# Substitutions in a minibinder against the retinoschisin F5/8 type C domain

The target is the F5/8 type C domain of human retinoschisin.

Target sequence: CPYHKPLGFESGEVTPDQITCSNPEQYVGWYSSWTANKARLNSQGFGCAWLSKFQDSSQWLQIDLKEIKVISGILTQGRCDIDEWMTKYSVQYRTDERLNWIYYKDQTGNNRVFYGNSDRTSTVQNLLRPPIISRFIRLIPLGWHVRIAIRMELLEC

Starting binder sequence: MLSKEDLLEMAKFMLKGFEFDEKTVWKVLDDFDKNKKEFSEEDAKEIMDHVLDIMLTKQLKGKYPVEEIDEIIEKIGKEAFDEFMKKRNQ

Folding the sequences together gives this model.
């Protein structure tokens, strides 16, 4: 994969119906402000991140690419307004909703653990070598500061 | 319809007994829509959710688990919003 093109989280080309999360009817706050659709890189101001309702390793943010695509990288940021972010994550993928999820592996055959953010504003890039060829992708948070909070972008080939 | 001043008063009402920072309210309003001067009840709920989250999370972090802070925010939002609107309409 010789280049890395943003999929469209930031631009809006990835539409709200493509981004889902664990426990979508249980949200942070009294109003549904920090929903999965808010997990968009460089979003500022009002409702700028997905916040997971629960803080444990059973949570996930899922992207339906609508078709098989070649995903070469992941960009993450924390929350834009207060100090909350995801510090580590693994990635699952599958090509069809009827299949079991597959974890992205490191070179030793163990589930790859990606380092995420250590502040709310910096963009952390993780390139996927080899890239993921799939329709569905999940980020599985493994560590966080205060809350799981994600703004993100995917890079495609 | 509610003005920006109505929303500031709503925030003061909801945050009685807690530290209050007016600058936070103005920032949330600007982030919602810098040019908007009239707000619906649904707008107000969404704005107050952000105001409460910012102010209460800052004050209560380290004293309570985040899940309990979220419960406090939800309770205040639901109960105080209805009470404020009743008093305003009297």
């Amino acid at each position: 994969c010789p280049y890395h093109k943003p999929l469209g989280f930031e631009s809006g080309e990835v539409t709200p119906d493509q981004i889902t999360c664990s426990n979508p009817e249980q949200y942070v706050g009294w109003y549904s402000s920090w929903t999965a659709n808010k997990a968009r890189l460089n979003s500022q101001g009002f409702g700028c991140a997905w916040l997971s309702k629960f803080q444990d390793s059973s949570q996930w943010l899922q992207i339906d690419l609508k078709e098989i695509k070649v995903i070469s990288g992941i960009l993450t940021q924390g929350r834009c307004d207060i100090d909350e972010w995801m510090t580590k994550y693994s990635v699952q993928y599958r090509t069809d909703e009827r299949l079991n999820w597959i974890y992205y592996k490191d070179q030793t055959g163990n589930n790859r653990v990606f380092y995420g953010n250590s502040d709310r504003t910096s963009t952390v890039q993780n390139l996927l070598r080899p890239p993921i060829i799939s329709r569905f992708i999940r980020l599985i948070p493994l560590g966080w500061h205060v809350r799981i909070a994600i703004r993100m972008e995917l890079l495609e080939c | 319809m509610l003005s920006k001043e109505d929303l500031l008063e709503m925030a003061k009402f909801m945050l009685k007994g807690f530290e209050f920072d007016e600058k936070t309210v103005w920032k949330v309003l600007d982030d919602f829509d810098k040019n908007k001067k009239e707000f619906s009840e649904e707008d107000a709920k969404e704005i107050m959710d952000h105001v409460l989250d910012i102010m209460l999370t800052k004050q209560l972090k380290g004293k309570y688990p985040v899940e309990e802070i979220d419960e406090i925010i939800e309770k205040i939002g639901k109960e105080a919003f209805d009470e404020f609107m009743k008093k305003r309409n009297q």

All structures and binding outcomes here come from computational prediction, not from measurement.

## Helices 2 and 3 around target F46

The first mutant carries D30N, at a helix 2 position with no stable target contact. It ranks level with the starting design, which remains the parent sequence. N30 makes no stable contact either, so the charge here probably matters little.

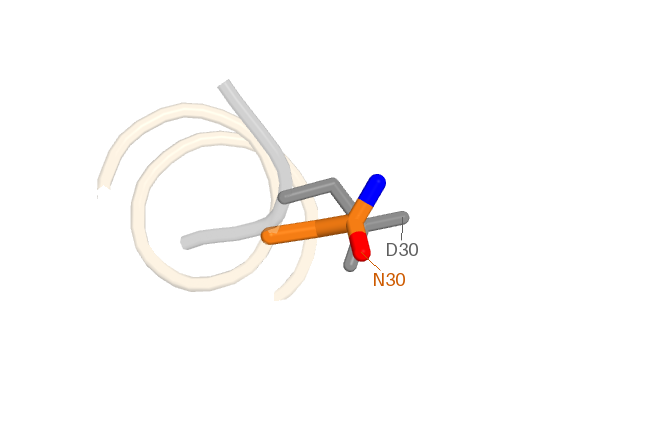
D30N, with no target residue near enough to draw; close-ups show old side chains in gray, new ones in orange and target residues in blue. Dashes in these pictures mark polar contacts in a single prediction; the text goes by what most predictions agree on, which may be fewer bonds.

E46M replaces a helix 3 glutamate that lies against target Y31 and F46. The substitution is predicted to be tolerated, without benefit, and is not retained. Methionine meets the same rings, suggesting that this contact depends more on the side chain's carbon atoms than on its charge.

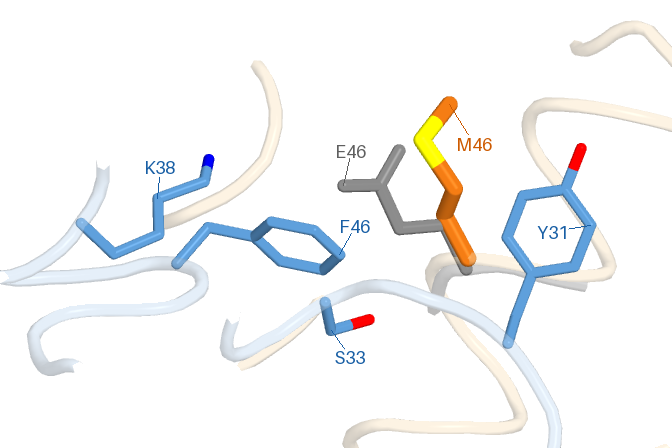
E46M with target Y31, S33, K38 and F46.

Binder H50, on helix 3, nestles among target S33, W34, F46 and G47 and hydrogen-bonds to the G47 backbone. The H50E mutant ranks lower. It cannot be placed reliably on the target; plausibly, a carboxylate is a poor replacement for a ring that offers both packing and hydrogen bonding.

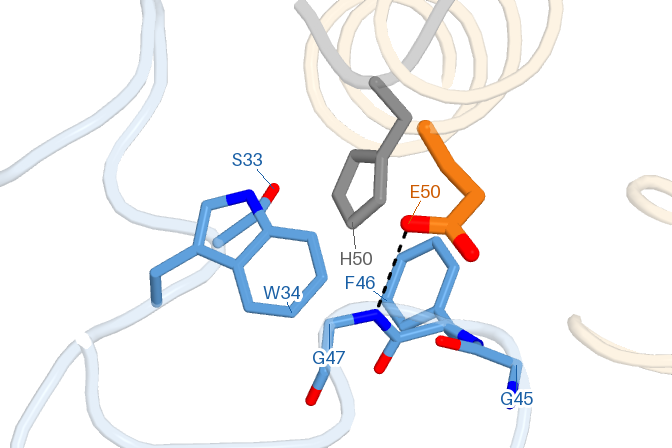
H50E with target S33, W34, G45, F46 and G47.

## Helix 3 and the target loop around I82

K58E reverses the charge of a helix 3 lysine that has no persistent partner on the target. This mutant ranks far higher and becomes the parent sequence. The contacts do not explain the gain: E58 sits near the like-charged target D83, and binder F81 loses its contact with target W30.

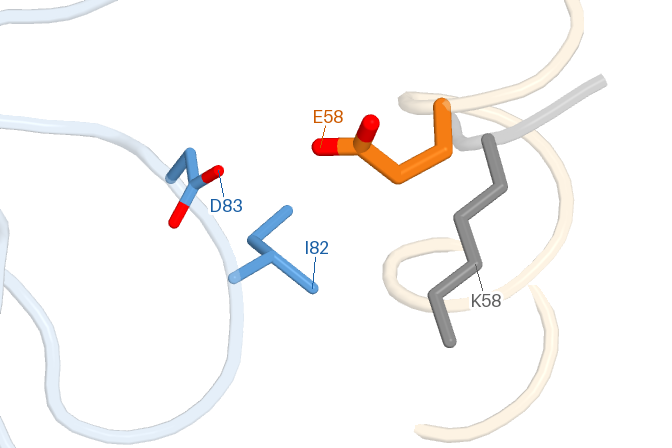
K58E with target I82 and D83.

I54H + I73W alters a helix 3 isoleucine resting on target I82 and a helix 4 isoleucine without a stable contact. The ranking is essentially unchanged, and neither substitution is kept. H54 touches target D81 and I82 and hydrogen-bonds to D81, while W73 reaches target V28, G29 and W34. Losses elsewhere may offset these additions, as binder M48 leaves target W30 and binder T57 leaves target I82.

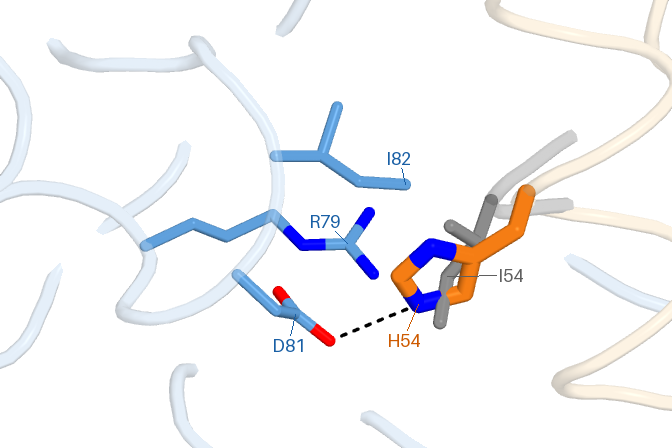
I54H with target R79, D81 and I82.

## The flanks at target F46 and V146

In V28L + E46L, both original residues touch target F46, and the glutamate also touches target Y31. The pair is expected neither to help nor to hurt, so the parent sequence stands. The leucines preserve those contacts and L46 adds target S33, but binder D31 loses target G45 and F46. Position 46 again appears to accept a nonpolar side chain.

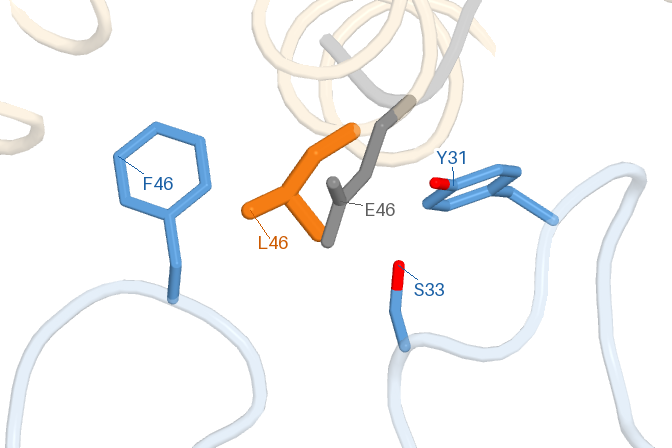
E46L with target Y31, S33 and F46.

L52Y + K61M changes a helix 3 leucine that grazes target W30 and a loop lysine that brushes target H145 and V146. The combination is predicted to be severely damaging. M61 settles against target V146, but Y52 finds no stable partner, and binder E46, M48 and D49 lose contacts with target Y31, W30 and G29, respectively. The bulkier tyrosine may disturb the seating of helix 3, although the two effects cannot be separated.

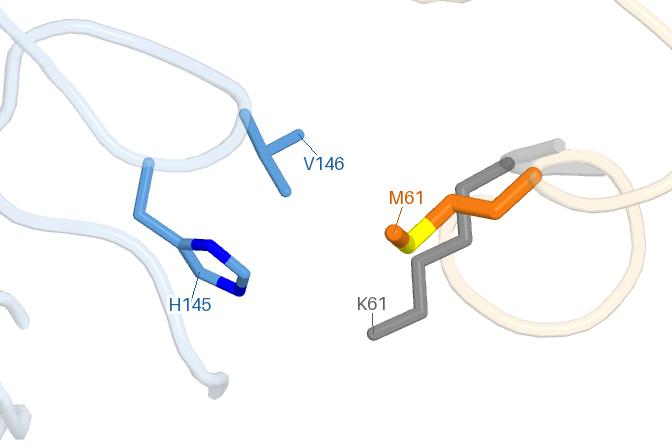
K61M with target H145 and V146.

V28L + D31L acts on helix 2, where the valine contacts target F46 and the aspartate contacts target G45 and F46. Ranking slightly higher, this mutant becomes the parent sequence. The leucines keep the same partners, and binder I47 gains contact with F46. A more hydrophobic surround probably suits that phenyl ring, though this comparison cannot credit either leucine alone.

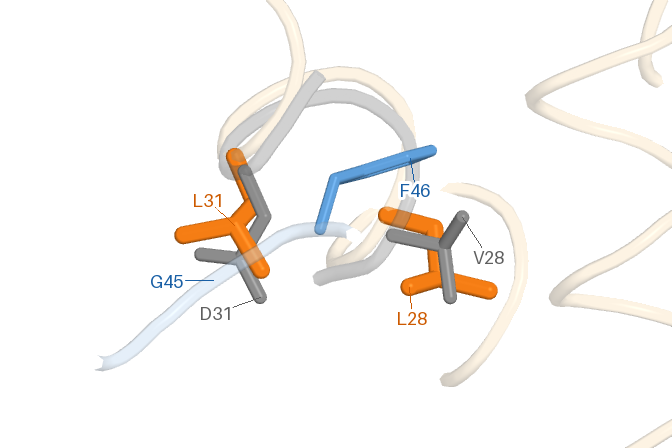
V28L + D31L with target G45 and F46.

## The aromatic patches at target W30 and F46

F81V shrinks a helix 4 phenylalanine that, in the current parent sequence, again leans on target W30. The substitution is expected to hurt. V81 has no stable target contact, and binder K45 also loses W30. Valine is probably too short to reach the indole from this position.

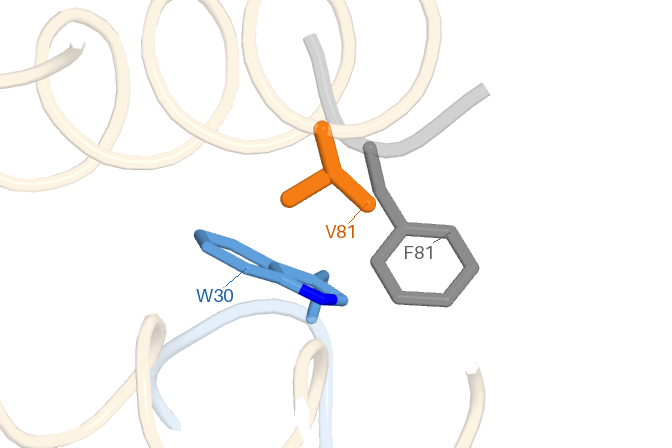
F81V with target W30.

L31D restores the starting aspartate where leucine lies over target G45 and F46. The mutant ranks lower, and D31 only skims those residues. Because binder L28 is unchanged, this isolates a contribution from L31, most likely through nonpolar packing against the phenyl ring.

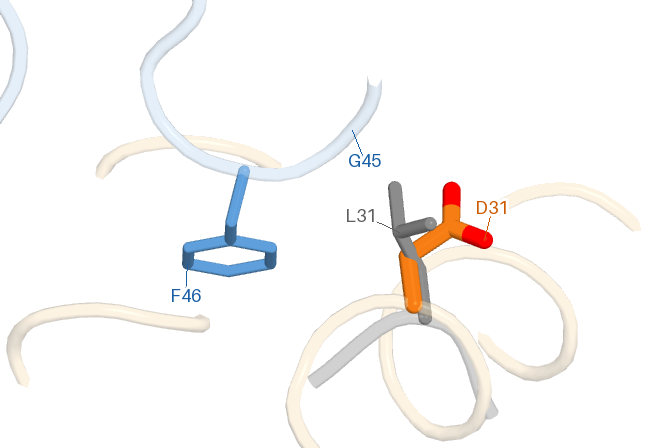
L31D with target G45 and F46.

L28V + D43E shortens the other helix 2 leucine on target F46 and lengthens a helix 3 aspartate that lacks a stable contact. Together they are predicted to be damaging. V28 still touches F46 and E43 remains unengaged, but binder L31 loses F46, while binder E42 and K45 lose target Y31. L28 may help position L31, although an effect of D43E cannot be excluded.

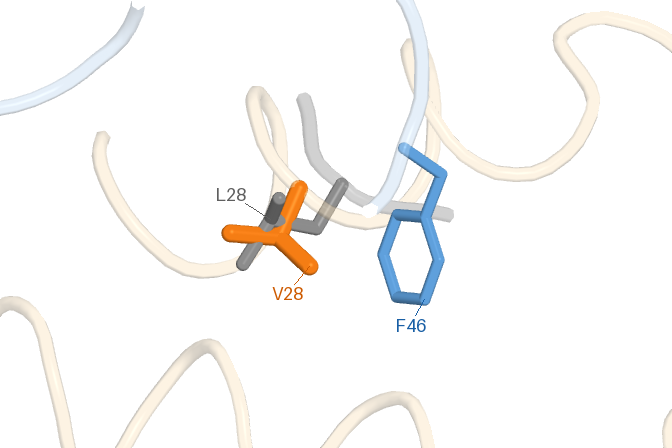
L28V with target F46.

On helix 4, binder E74 rests against target W30 and forms a salt bridge with target K53. E74D ranks below the parent sequence. Aspartate keeps the charge but holds neither contact, which suggests that the reach of glutamate's extra methylene group matters here.

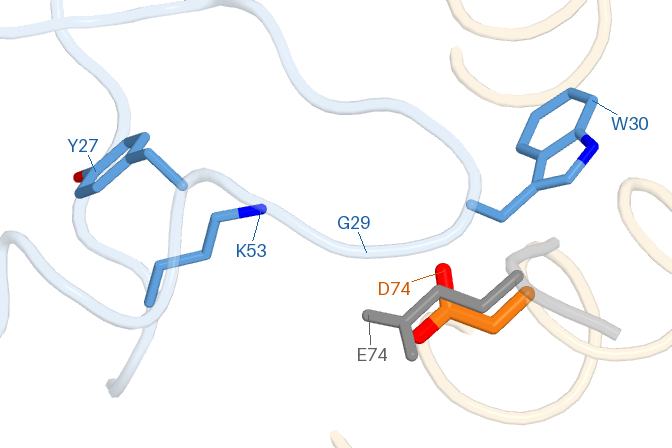
E74D with target Y27, G29, W30 and K53.

M14L replaces a helix 1 methionine in marginal contact with target W30. It is expected to hurt slightly. L14 has no lasting target contact, and binder D49 and D53 no longer lie against target W34. The flexible, unbranched methionine may fit this edge of the interface a little better.

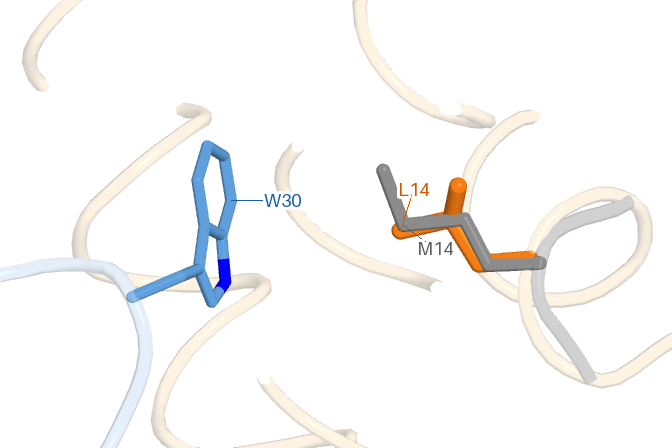
M14L with target W30.

L31D + K61T exchanges the leucine on target G45 and F46 along with the loop lysine, which now lightly touches target D83. The result is a lower ranking. D31 retains only G45, and T61 just grazes target V146. Since L31D is unfavorable alone, it could account for the decline, leaving the effect of threonine unresolved.

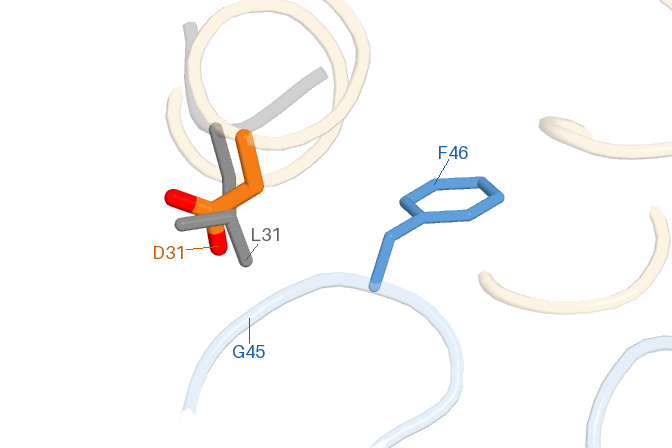
L31D, from L31D + K61T, with target G45 and F46.

L31D + D43E removes the same leucine from target G45 and F46 and extends the unengaged helix 3 aspartate. This mutant is predicted to be damaging. D31 again keeps only G45, E43 gains no stable partner, and binder L28 loses target F46. Poorer coverage of that ring is the likely cause, with no separate evidence on D43E.

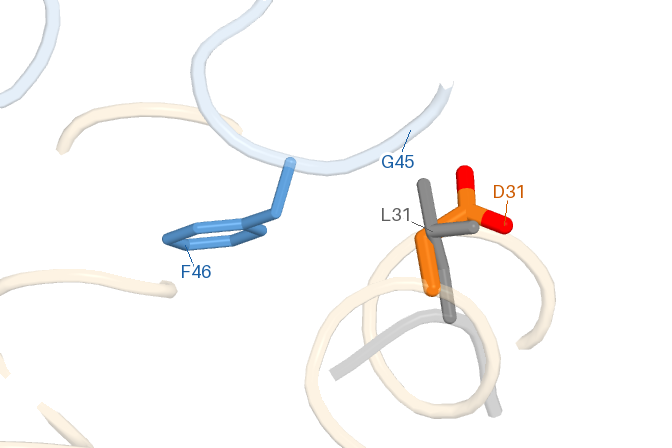
L31D, from L31D + D43E, with target G45 and F46.

## Helices 3 and 4 around target W30 and W34

G77R places a long side chain on helix 4, where glycine makes only glancing contact with target W30. The substitution is predicted to be slightly advantageous and joins the parent sequence. R77 lies against target G29 and W30. Binder D53 and D70 also gain contact with W30, whereas binder K45 releases target W30 and Y31, and binder E42 loses its hydrogen bond to Y31. The small net gain may reflect arginine's long aliphatic stem and flat guanidinium group, both suited to lying beside an indole.

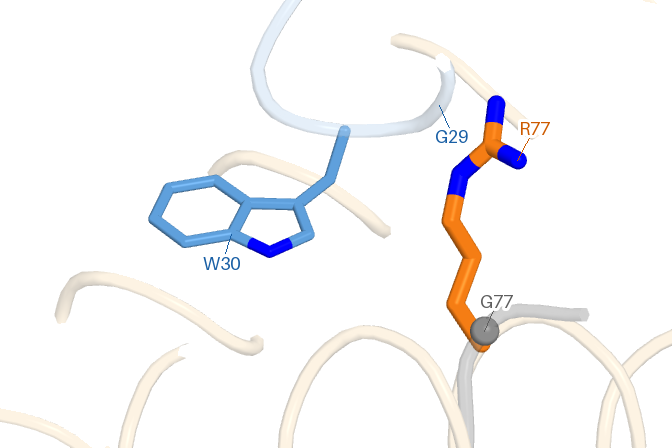
G77R with target G29 and W30.

H50I puts a branched aliphatic residue in place of the helix 3 histidine, now in contact with target W34 and F46. The mutant ranks far lower. No reliable bound arrangement emerges, so new contacts cannot be assigned. With glutamate and isoleucine both disfavored, this site seems to prefer histidine's flat, polar ring to either negative charge or simple hydrophobic bulk.

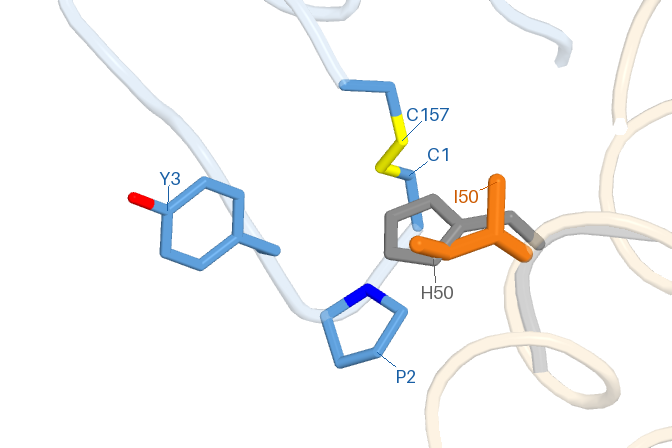
H50I, with the old binder superimposed on the new pose and target C1, P2, Y3 and C157 drawn.

Binder D70, on helix 4, forms a salt bridge with target R147 and engages target W30 through packing and a backbone hydrogen bond. D70I is expected to hurt greatly. I70 touches target W30 and Y31 but makes neither polar interaction. Nonpolar contact apparently cannot compensate for losing the hydrogen bond and the charge pairing with R147.

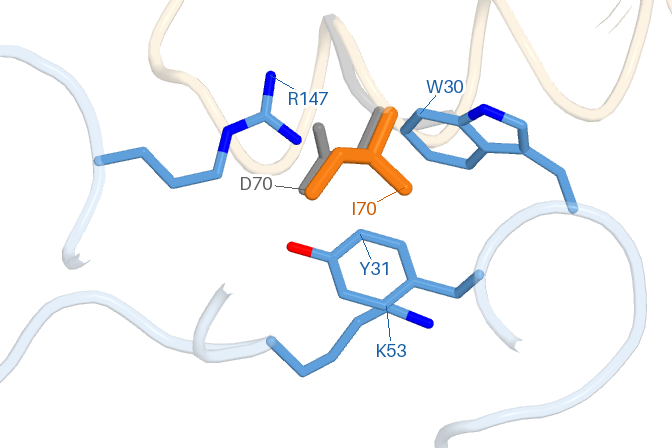
D70I with target W30, Y31, K53 and R147.

## The complete interface

The best design overall carries V28L + D31L + K58E + G77R. It ranks far higher than the starting design, and its interface is predicted with confidence.

Final binder sequence: MLSKEDLLEMAKFMLKGFEFDEKTVWKLLDLFDKNKKEFSEEDAKEIMDHVLDIMLTEQLKGKYPVEEIDEIIEKIRKEAFDEFMKKRNQ

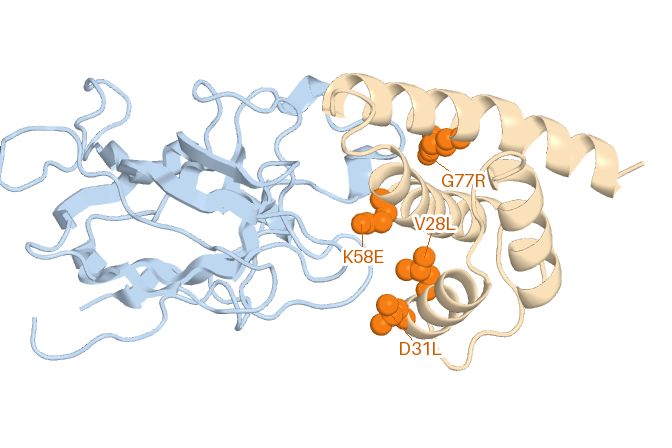
The final complex, with the target in pale blue, the binder in pale orange and side chains that differ from the start as orange spheres.

The predictions favor a binder that surrounds two target aromatics, F46 and W30. Target F46 is covered by binder L28, L31, F32, E46 and I47, with leucine preferred to aspartate at position 31 and some freedom at position 46. Binder H50 spans target F46 and W34 and is best left as histidine. Target W30 is met by binder D49, D53, D70, I73, E74 and R77, and longer side chains are favored around it: glutamate at binder position 74, phenylalanine at 81 and, slightly, arginine at 77.

The modelled interface also pairs acidic residues with the target's arginines, binder D53 with R79 and R147 and binder D70 with R147. Binder I54 and T57 cover target I82, and binder V66 lies against target V146 and R147. Glutamate is strongly favored over lysine at binder position 58, for reasons the contacts do not reveal.

The predictions argue against replacing binder H50, exchanging D70 for a hydrophobic residue, returning aspartate to position 31, shortening the side chains that reach target W30, or introducing L52Y + K61M. Added contacts alone do not ensure a higher ranking, particularly when existing ones are lost.